Side-chain substitutions in a nanobody directed at a Haladaptatus DUF7344 protein

The surface covered by this nanobody (VHH) lay on a DUF7344 domain-containing protein from Haladaptatus. It took in a polar helix end with its following loop, and a second helical stretch bearing several acidic residues. All structures and changes in binding described here came from computation, with no experimental measurement.

Target sequence: MVQSESIRLDAVFNILSDGERRRVMNHLTNASDGTATLEELATLGNDSAGSEVRLRHIHLPRLDAAKLIEYDARTETIRYHDSPLLENILDCCLESDPAL

Starting nanobody: QVQLVESGGSLVQPGGSLRLSCAASGRTFDTKYMGWFRQAPGKEREFVAAIRWIGGITNYADSAKGRFTLSRDNTKNTVYLQMNSLKPDDTAVYYCAAALRLGKPVSPDSYDYWGQGTQVTVSS

Structure prediction before any mutation:
């Protein structure tokens, strides 16, 4: 079931409780065209192979279910879906811990 | 509502430098990033640079990389565009813009508020 860009507070905190998901969302929200490839996201950390597995099976499905991204399987491209609440919480995170 | 006022545009010789300022006032609390765009006569408005207010992450157009530097002063709600090694092709009206939402800083459609513009002319 899909709604507009709104997301509840509990869902956003659950998403952002994981460091890899925080860094993924930060990357997407700063991207010049609002997108990233799976390959780009997998290289954000030190363990690209492990990161890719976690992205495919854990993080992207959760981000998609929360309506924070849209995934184009044809190009393996991830697109940010606007969320004002997520953006505000990410700013608080950046102010407290630039490493996220 | 946010108001943006640009300043610092001038006539300069090729190779010269200018510093543009954009002062923001009004309800600036929710601004996510500020950007600079430019428009030469007969051309569409084109992206120059943007800075995320929290964290200071910057994006630059290819034409600006290495020559222009965007910075901010949180205490004055002001962003600065330092333009070095200016070329005649940099001649344009420069516009400041502010976005209330993250994402797509290179797109003019992402910006909610615009300044009046300041003219930069690079000519012998």
């Amino acid at each position: 079931m899909v709604q507009s860009e709104s997301i509840r507070l509990d869902a956003v905190f659950n998403i952002l409780s994981d460091g890899e998901r925080r860094r993924v969302m930060n990357h997407l929200t700063n991207a010049s065209d609002g997108t990233a490839t799976l390959e780009e996201l997998a290289t954000l950390g030190n363990d690209s192979a492990g990161s890719e597995v976690r992205l495919r099976h854990i993080h992207l499905p959760r981000l998609d279910a929360a309506k924070l991204i849209e995934y184009d399987a044809r190009t393996e491209t991830i697109r940010y879906h606007d969320s004002p609440l997520l953006e505000n919480i990410l700013d608080c995170c950046l102010e407290s811990d630039p490493a996220l | 509502q946010v108001q943006l006022v640009e300043s610092g545009g001038s006539l300069v010789q090729p190779g010269g430098s200018l510093r543009l300022s954009c002062a923001a006032s009004g309800r600036t609390f929710d601004t996510k990033y500020m950007g600079w765009f430019r428009q030469a006569p007969g051309k569409e408005r084109e992206f120059v640079a943007a800075i995320r207010w929290i964290g200071g992450i910057t994006n630059y157009a290819d034409s600006a990389k290495g020559r222009f530097t965007l910075s901010r002063d949180n205490t004055k709600n002001t962003v600065y565009l330092q333009m070095n090694s200016l070329k005649p092709d940099d001649t344009a009206v420069y516009y400041c813009a502010a976005a209330l939402r993250l994402g797509k800083p290179v797109s003019p459609d992402s910006y909610d508020y615009w300044g009046q513009g300041t003219q930069v002319t690079v000519s012998s």

Residues are numbered sequentially along each chain, without an antibody numbering scheme. The nanobody met the target through its three binding loops, CDR1, CDR2 and CDR3. Every substitution was made in the nanobody, and each variant was compared with the parent sequence, meaning the best design up to that point.

Trial 1. Lys32→Arg + Lys104→Asn was predicted to destabilize the complex severely. In the parent, Lys32 of CDR1 hydrogen-bonded to target Asn88 and formed a salt bridge with Asp91, while Lys104 of CDR3 rested against target Asp33. The variant had no reliable binding geometry. Arginine preserves the charge, but its broad guanidinium group may have fitted poorly in place of lysine's compact amine.

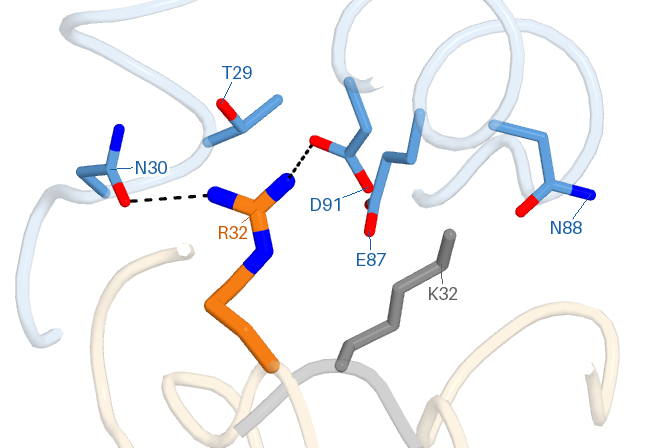
Lys32→Arg near target Glu87, Asn88 and Asp91, with the old side chain gray, the new one orange and target residues blue. The close-ups each come from a single predicted structure, whose polar contacts are dashed; the text follows the consensus of the predictions, so the two can differ.

Trial 2. With Ile57→Val + Arg101→Met, computed binding fell sharply. Ile57 of CDR2 had packed against target Asn30, and Arg101 of CDR3 had lain on target Pro84 while pairing with Asp82 and Glu87. The variant could not be docked with confidence. Methionine offers no charge to those carboxylates, a plausible cost, although the shorter valine may have contributed.

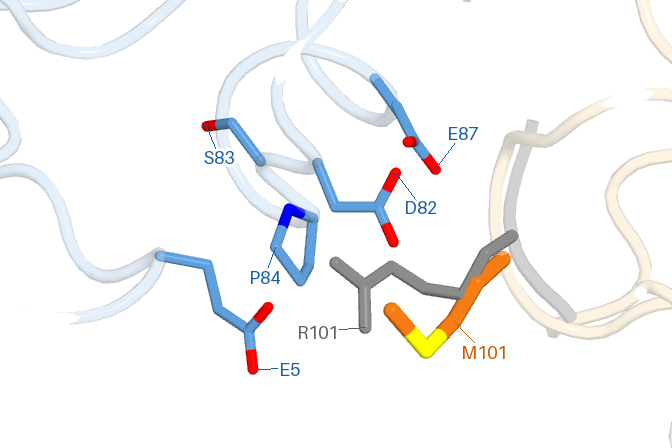
Arg101→Met, superimposed on the parent's pose, near target Asp82, Pro84 and Glu87.

Trial 3. Leu100→Thr + Arg101→Gly + Lys104→Arg was far inferior by the score. Among these CDR3 residues, Leu100 had made no persistent contact and Lys104 had touched target Asp33. No dependable complex emerged. Glycine removed the entire Arg101 side chain and with it two salt bridges, the likeliest source of the loss.

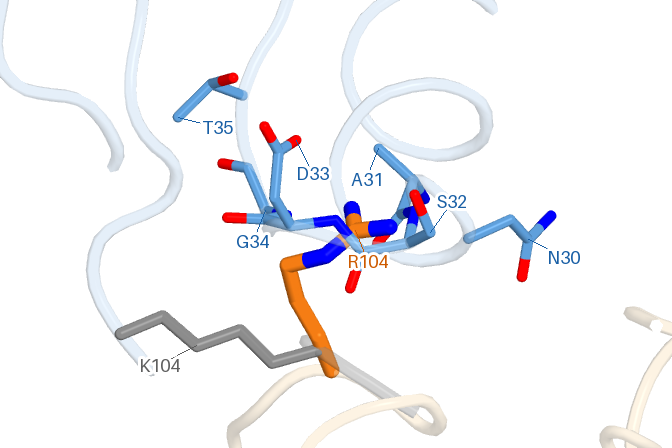
Lys104→Arg, superimposed on the parent's pose, beside target Ala31, Ser32 and Asp33.

Trial 4. Lys32→Arg + Leu102→Arg was predicted to diminish binding greatly. Leu102 of CDR3 had packed against target Thr29 and Glu87, with a backbone hydrogen bond to the latter. The variant's placement was uncertain. Although arginine might seem a good partner for Glu87, this site may have needed leucine's nonpolar shape; the accompanying change at position 32 prevented a firm conclusion.

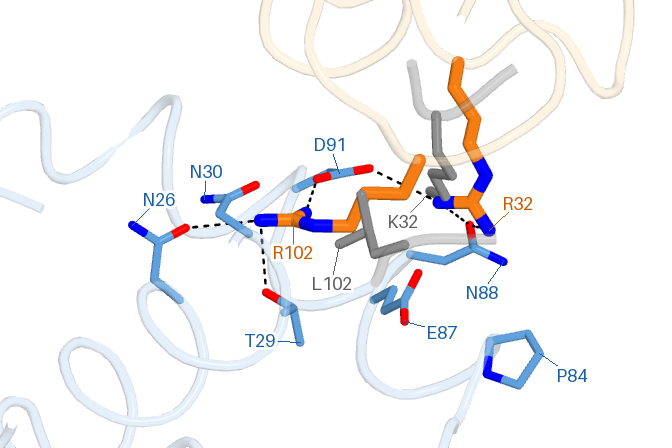
Leu102→Arg and Lys32→Arg near target Thr29, Glu87, Asn88 and Asp91.

Trial 5. Computed binding dropped steeply for Arg52→Pro + Arg101→Tyr. Arg52 of CDR2 had linked both parts of the target surface, hydrogen-bonding to Asn26 and Asn30 and forming a salt bridge with Asp91. Proline can do neither, and tyrosine lacks the charge of Arg101. Losing both arginines probably explained the absence of a well-defined complex.

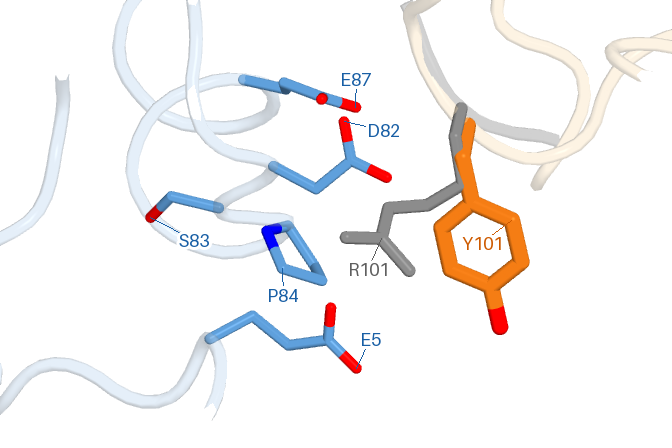
Arg101→Tyr, overlaid on the parent's pose, near target Asp82, Pro84 and Glu87.

Trial 6. Lys32→Arg + Val106→Ile + Asp112→Glu was predicted to be strongly destabilizing. In CDR3, Val106 had packed on target Ser32, whereas Asp112 had no lasting contact. All three changes were chemically conservative, yet no trustworthy binding mode remained. Suspicion again fell on position 32, where the target's Asn88 and Asp91 may have required lysine's particular geometry.

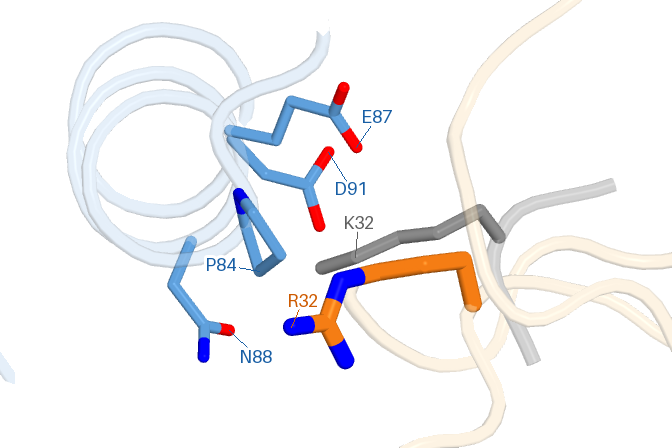
Lys32→Arg beside target Glu87, Asn88 and Asp91.

Trial 7. Ile57→Leu + Gly103→Tyr was inferior by the score. Leu57 still packed on target Asn30. Gly103 of CDR3 had formed a main-chain hydrogen bond with target Thr29; Tyr103 lost it and packed against target Tyr80 instead. A side chain here probably hindered the close approach of the two backbones, and the aromatic contact apparently did not compensate.

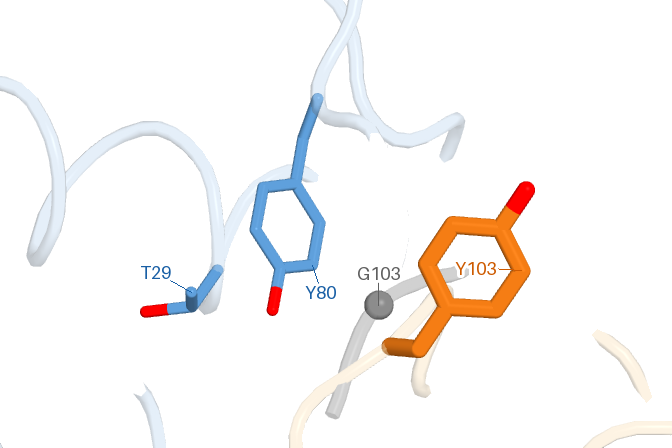
Gly103→Tyr with target Thr29 and Tyr80.

Trial 8. For Ile54→Leu + Leu102→Phe, computed binding went far down. Ile54 of CDR2 had sat against target Asp91, Leu94 and Glu95, and Leu102 against Thr29 and Glu87. The variant found no convincing orientation. Both positions stayed hydrophobic, which suggested that shape mattered at one or both: leucine branches differently from isoleucine, and phenylalanine adds a rigid ring.

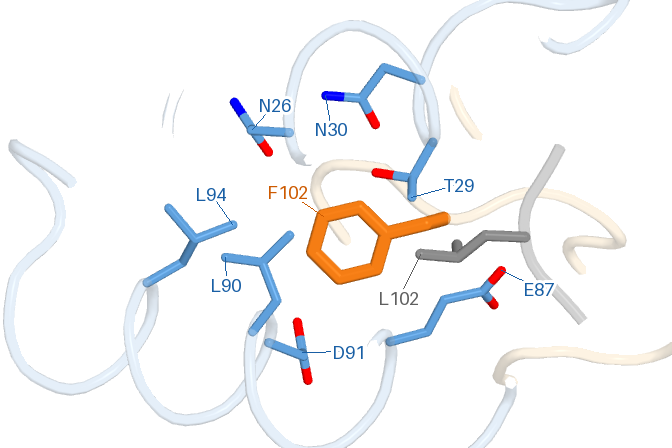
Leu102→Phe near target Thr29, Glu87 and Leu90.

Trial 9. Ile54→Asn + Asn59→Gln + Arg101→Tyr was predicted to diminish binding severely. Asn59 of CDR2 had only grazed target Asn30 and Ser32. The other two changes put a polar amide where isoleucine had met target Leu94 and removed the charge facing Asp82 and Glu87. Either could have left the complex as poorly defined as it was.

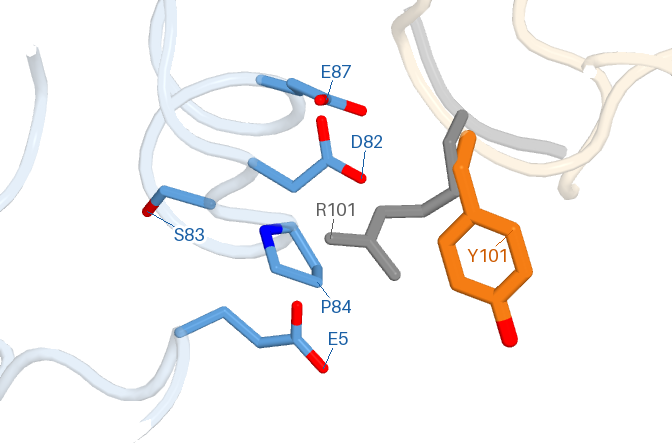
Arg101→Tyr, placed on the parent's pose, with target Asp82, Pro84 and Glu87.

Trial 10. The score placed Lys32→Arg + Leu100→Ser + Ser107→Asp far below the parent sequence. Neither CDR3 residue, Leu100 or Ser107, had held a steady target contact, though either might have supported the loop. Like every earlier variant carrying Arg32, this one lacked a reliable pose, again implicating the bonds from Lys32 to target Asn88 and Asp91.

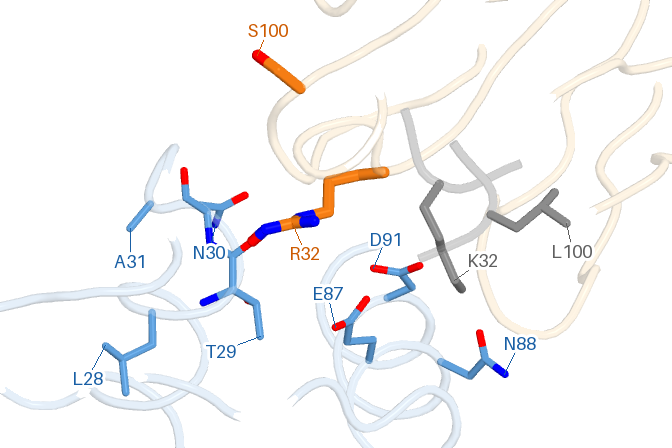
Lys32→Arg and Leu100→Ser near target Thr29, Glu87, Asn88 and Asp91.

Trial 11. Ile57→Asn + Pro105→Ser was predicted to stabilize the complex. Asn57 retained the packing on target Asn30. Pro105 of CDR3 had simply rested on target Ser32, whereas Ser105 formed a main-chain hydrogen bond with it. Nanobody Val106 gained a similar bond and Asn59 packed on the same serine, although Arg101 lost its salt bridge to Glu87. Replacing proline frees a backbone NH and relaxes the chain, which may have let the loops pair. This variant became the parent sequence.

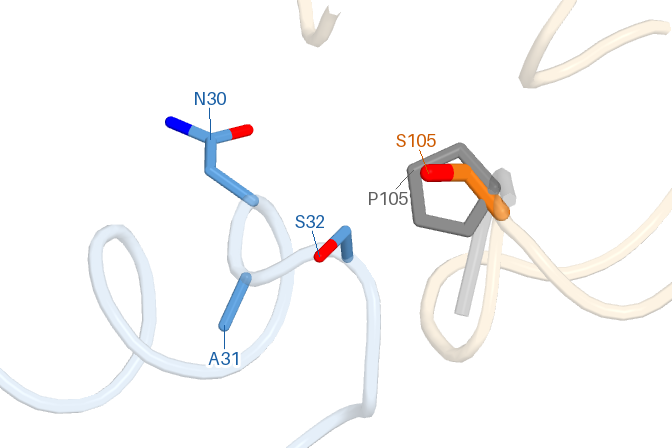
Pro105→Ser beside target Asn30, Ala31 and Ser32.

Trial 12. Lys32→Leu + Ser105→Pro sent computed binding sharply down. Leucine could not replace the polar bonds to target Asn88 and Asp91, and proline probably disrupted the new backbone pairing with Ser32. No credible pose was found. Since the starting design had docked with Pro105, the loss of lysine was the likelier main cause.

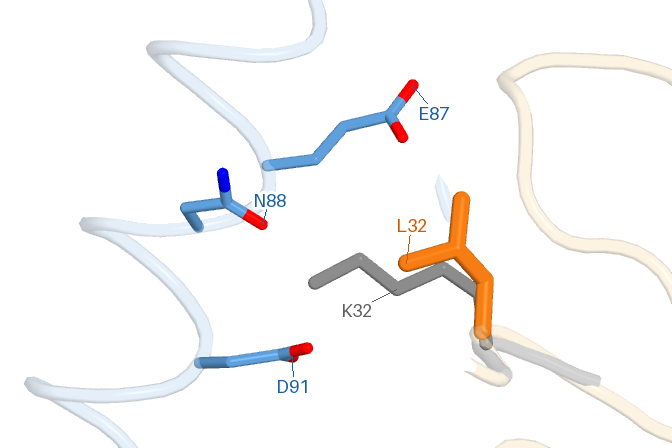
Lys32→Leu, superimposed on the parent's pose, near target Glu87, Asn88 and Asp91.

Trial 13. Lys32→Tyr + Asn57→Met + Leu100→Gln was predicted to destabilize the complex greatly. Asn57 had lain against target Asn30, and Leu100 had only brushed Glu87. The variant's orientation was unresolved. Tyrosine can donate a hydrogen bond, but it is bulky and uncharged, so it was probably a poor replacement for lysine opposite target Asp91.

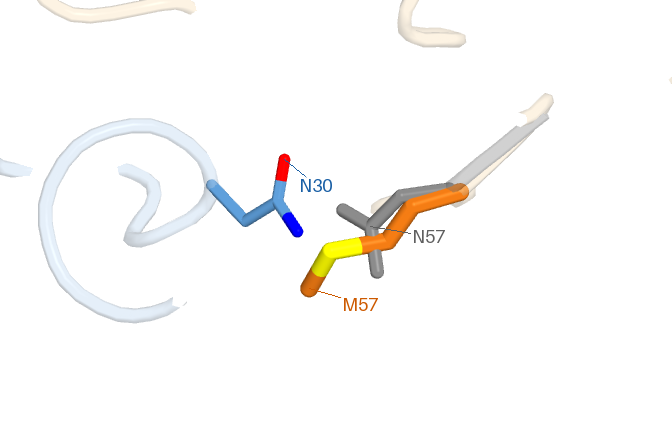
Asn57→Met, overlaid on the parent's pose, beside target Asn30.

Trial 14. Tyr33→Ala + Ser105→Gln proved far inferior by the score. Tyr33 of CDR1 had hydrogen-bonded to the backbone of target Thr29; alanine made no stable contact. Gln105 kept the main-chain bond to target Ser32 and added packing, but Gly103 lost its bond to Thr29. Removing the aromatic ring may have deprived the neighboring CDR3 of support.

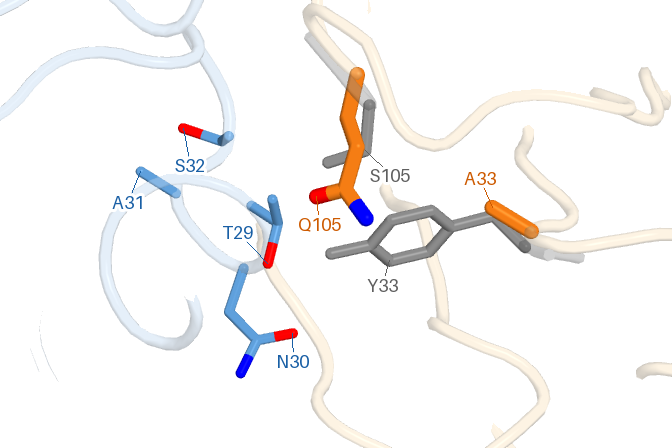
Ser105→Gln and Tyr33→Ala near target Thr29, Asn30 and Ser32.

Trial 15. Tyr33→Phe + Ser105→Gly was predicted to diminish binding by a wide margin. Lacking the hydroxyl, Phe33 only skimmed target Thr29 and Asn30. Gly105 kept its main-chain bond to target Ser32, but both Asn59 and Val106 lost their hold on that residue. Glycine's flexibility at position 105 may have loosened this part of the interface.

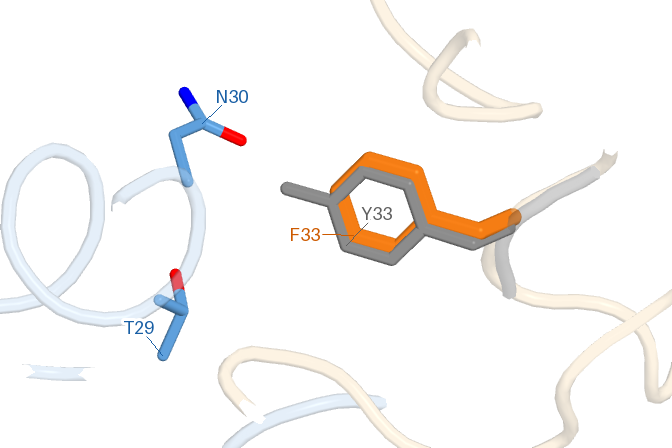
Tyr33→Phe beside target Thr29 and Asn30.

Trial 16. Computed binding went down steeply with Ile54→Asp + Arg101→Lys. Ile54 had packed against target Asp91, Leu94 and Glu95, so aspartate introduced a negative charge near two others. Lysine preserved the charge of Arg101 but lacked its flat guanidinium group, and might have packed less well on target Asp82 and Pro84. No secure pose remained.

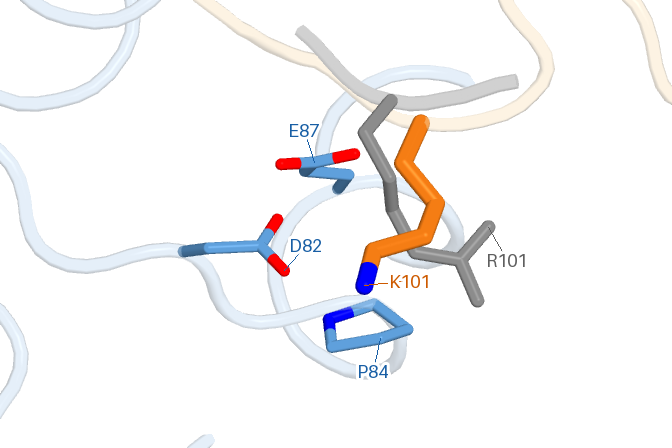
Arg101→Lys, placed on the parent's pose, near target Asp82, Pro84 and Glu87.

Trial 17. Tyr33→Phe + Lys104→Arg + Val106→Gly was predicted to boost binding. Phe33 again gave up the hydrogen bond to target Thr29. Lys104 had only lightly touched target residues 31–34, whereas Arg104 made a main-chain hydrogen bond with Ala31. Gly106 shed valine's packing but kept the backbone bond to target Ser32. The gain plausibly came from more extensive backbone pairing, and it suggested that Phe33 and Arg104 had not by themselves caused the losses in trials 15 and 3. This variant became the parent sequence.

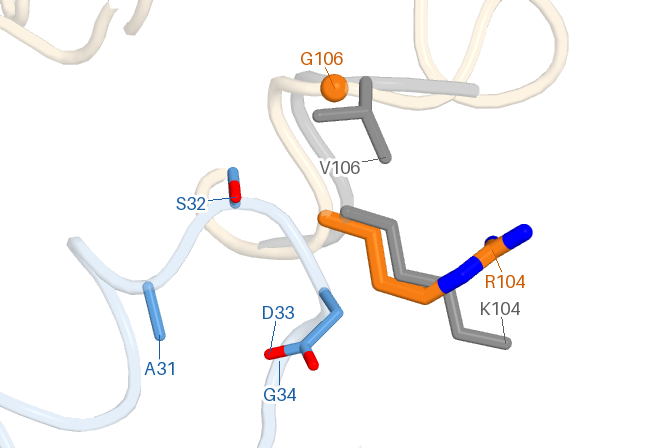
Lys104→Arg and Val106→Gly along target Ala31, Ser32, Asp33 and Gly34.

Trial 18. Arg52→Val + Gly103→Ile + Ser105→Arg was predicted to destabilize the complex markedly. Valine could not reproduce the bonds from Arg52 to target Asn26, Asn30 and Asp91. The other changes added bulk where the nanobody backbone had bonded to target Thr29 and Ser32, and may have crowded that pairing. The variant could not be positioned reliably.

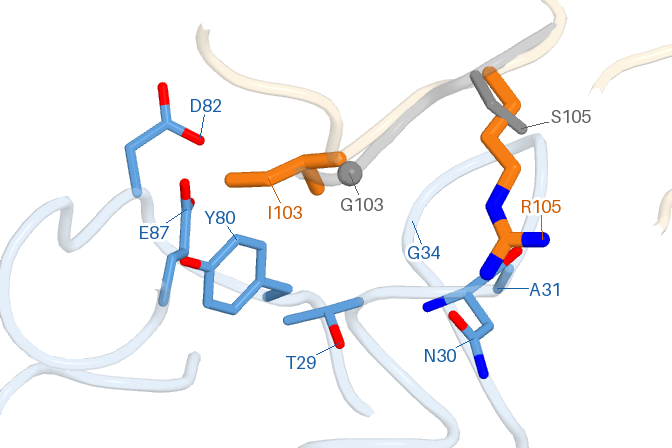
Gly103→Ile and Ser105→Arg, superimposed on the parent's pose, near target Thr29, Ala31 and Tyr80.

The best design overall was that of trial 17, carrying Tyr33→Phe + Ile57→Asn + Lys104→Arg + Pro105→Ser + Val106→Gly. It was far superior to the starting nanobody by the score, and its interface was predicted with confidence. In it, Arg101 again paired with both target Asp82 and Glu87, and Asn59 hydrogen-bonded to the backbone of target Asn30.

Final nanobody: QVQLVESGGSLVQPGGSLRLSCAASGRTFDTKFMGWFRQAPGKEREFVAAIRWIGGNTNYADSAKGRFTLSRDNTKNTVYLQMNSLKPDDTAVYYCAAALRLGRSGSPDSYDYWGQGTQVTVSS

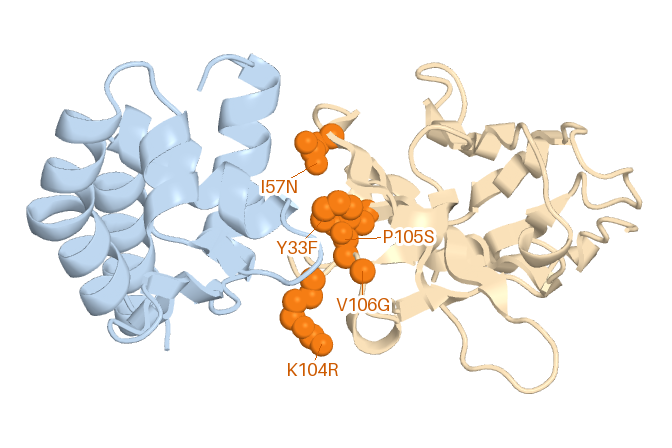
The final complex, with the target pale blue, the nanobody pale orange and side chains differing from the start as orange spheres.

Because substitutions were always combined, the preferences at individual positions remained inferences. Against the target's acidic surface, the predictions favored three particular basic residues: Lys32 at target Asn88 and Asp91, Arg52 between Asn26, Asn30 and Asp91, and Arg101 at Asp82, Pro84 and Glu87. They also favored aliphatic packing, by Ile54 near target Leu94 and by Leu102 against Thr29 and Glu87. Every variant altered at one of these five positions lost its reliable pose, even when charge or hydrophobicity was preserved.

Along target Thr29, Ala31 and Ser32, the predictions favored main-chain hydrogen bonds from CDR3, made by Gly103, Arg104, Ser105 and Gly106. Asparagines at nanobody positions 57 and 59 and an aromatic ring at 33 completed this side of the interface. The modelled results argued against bulk at position 103, against proline, glycine or long side chains at 105, against an acidic residue at 54, and against even conservative exchanges among the charged anchors.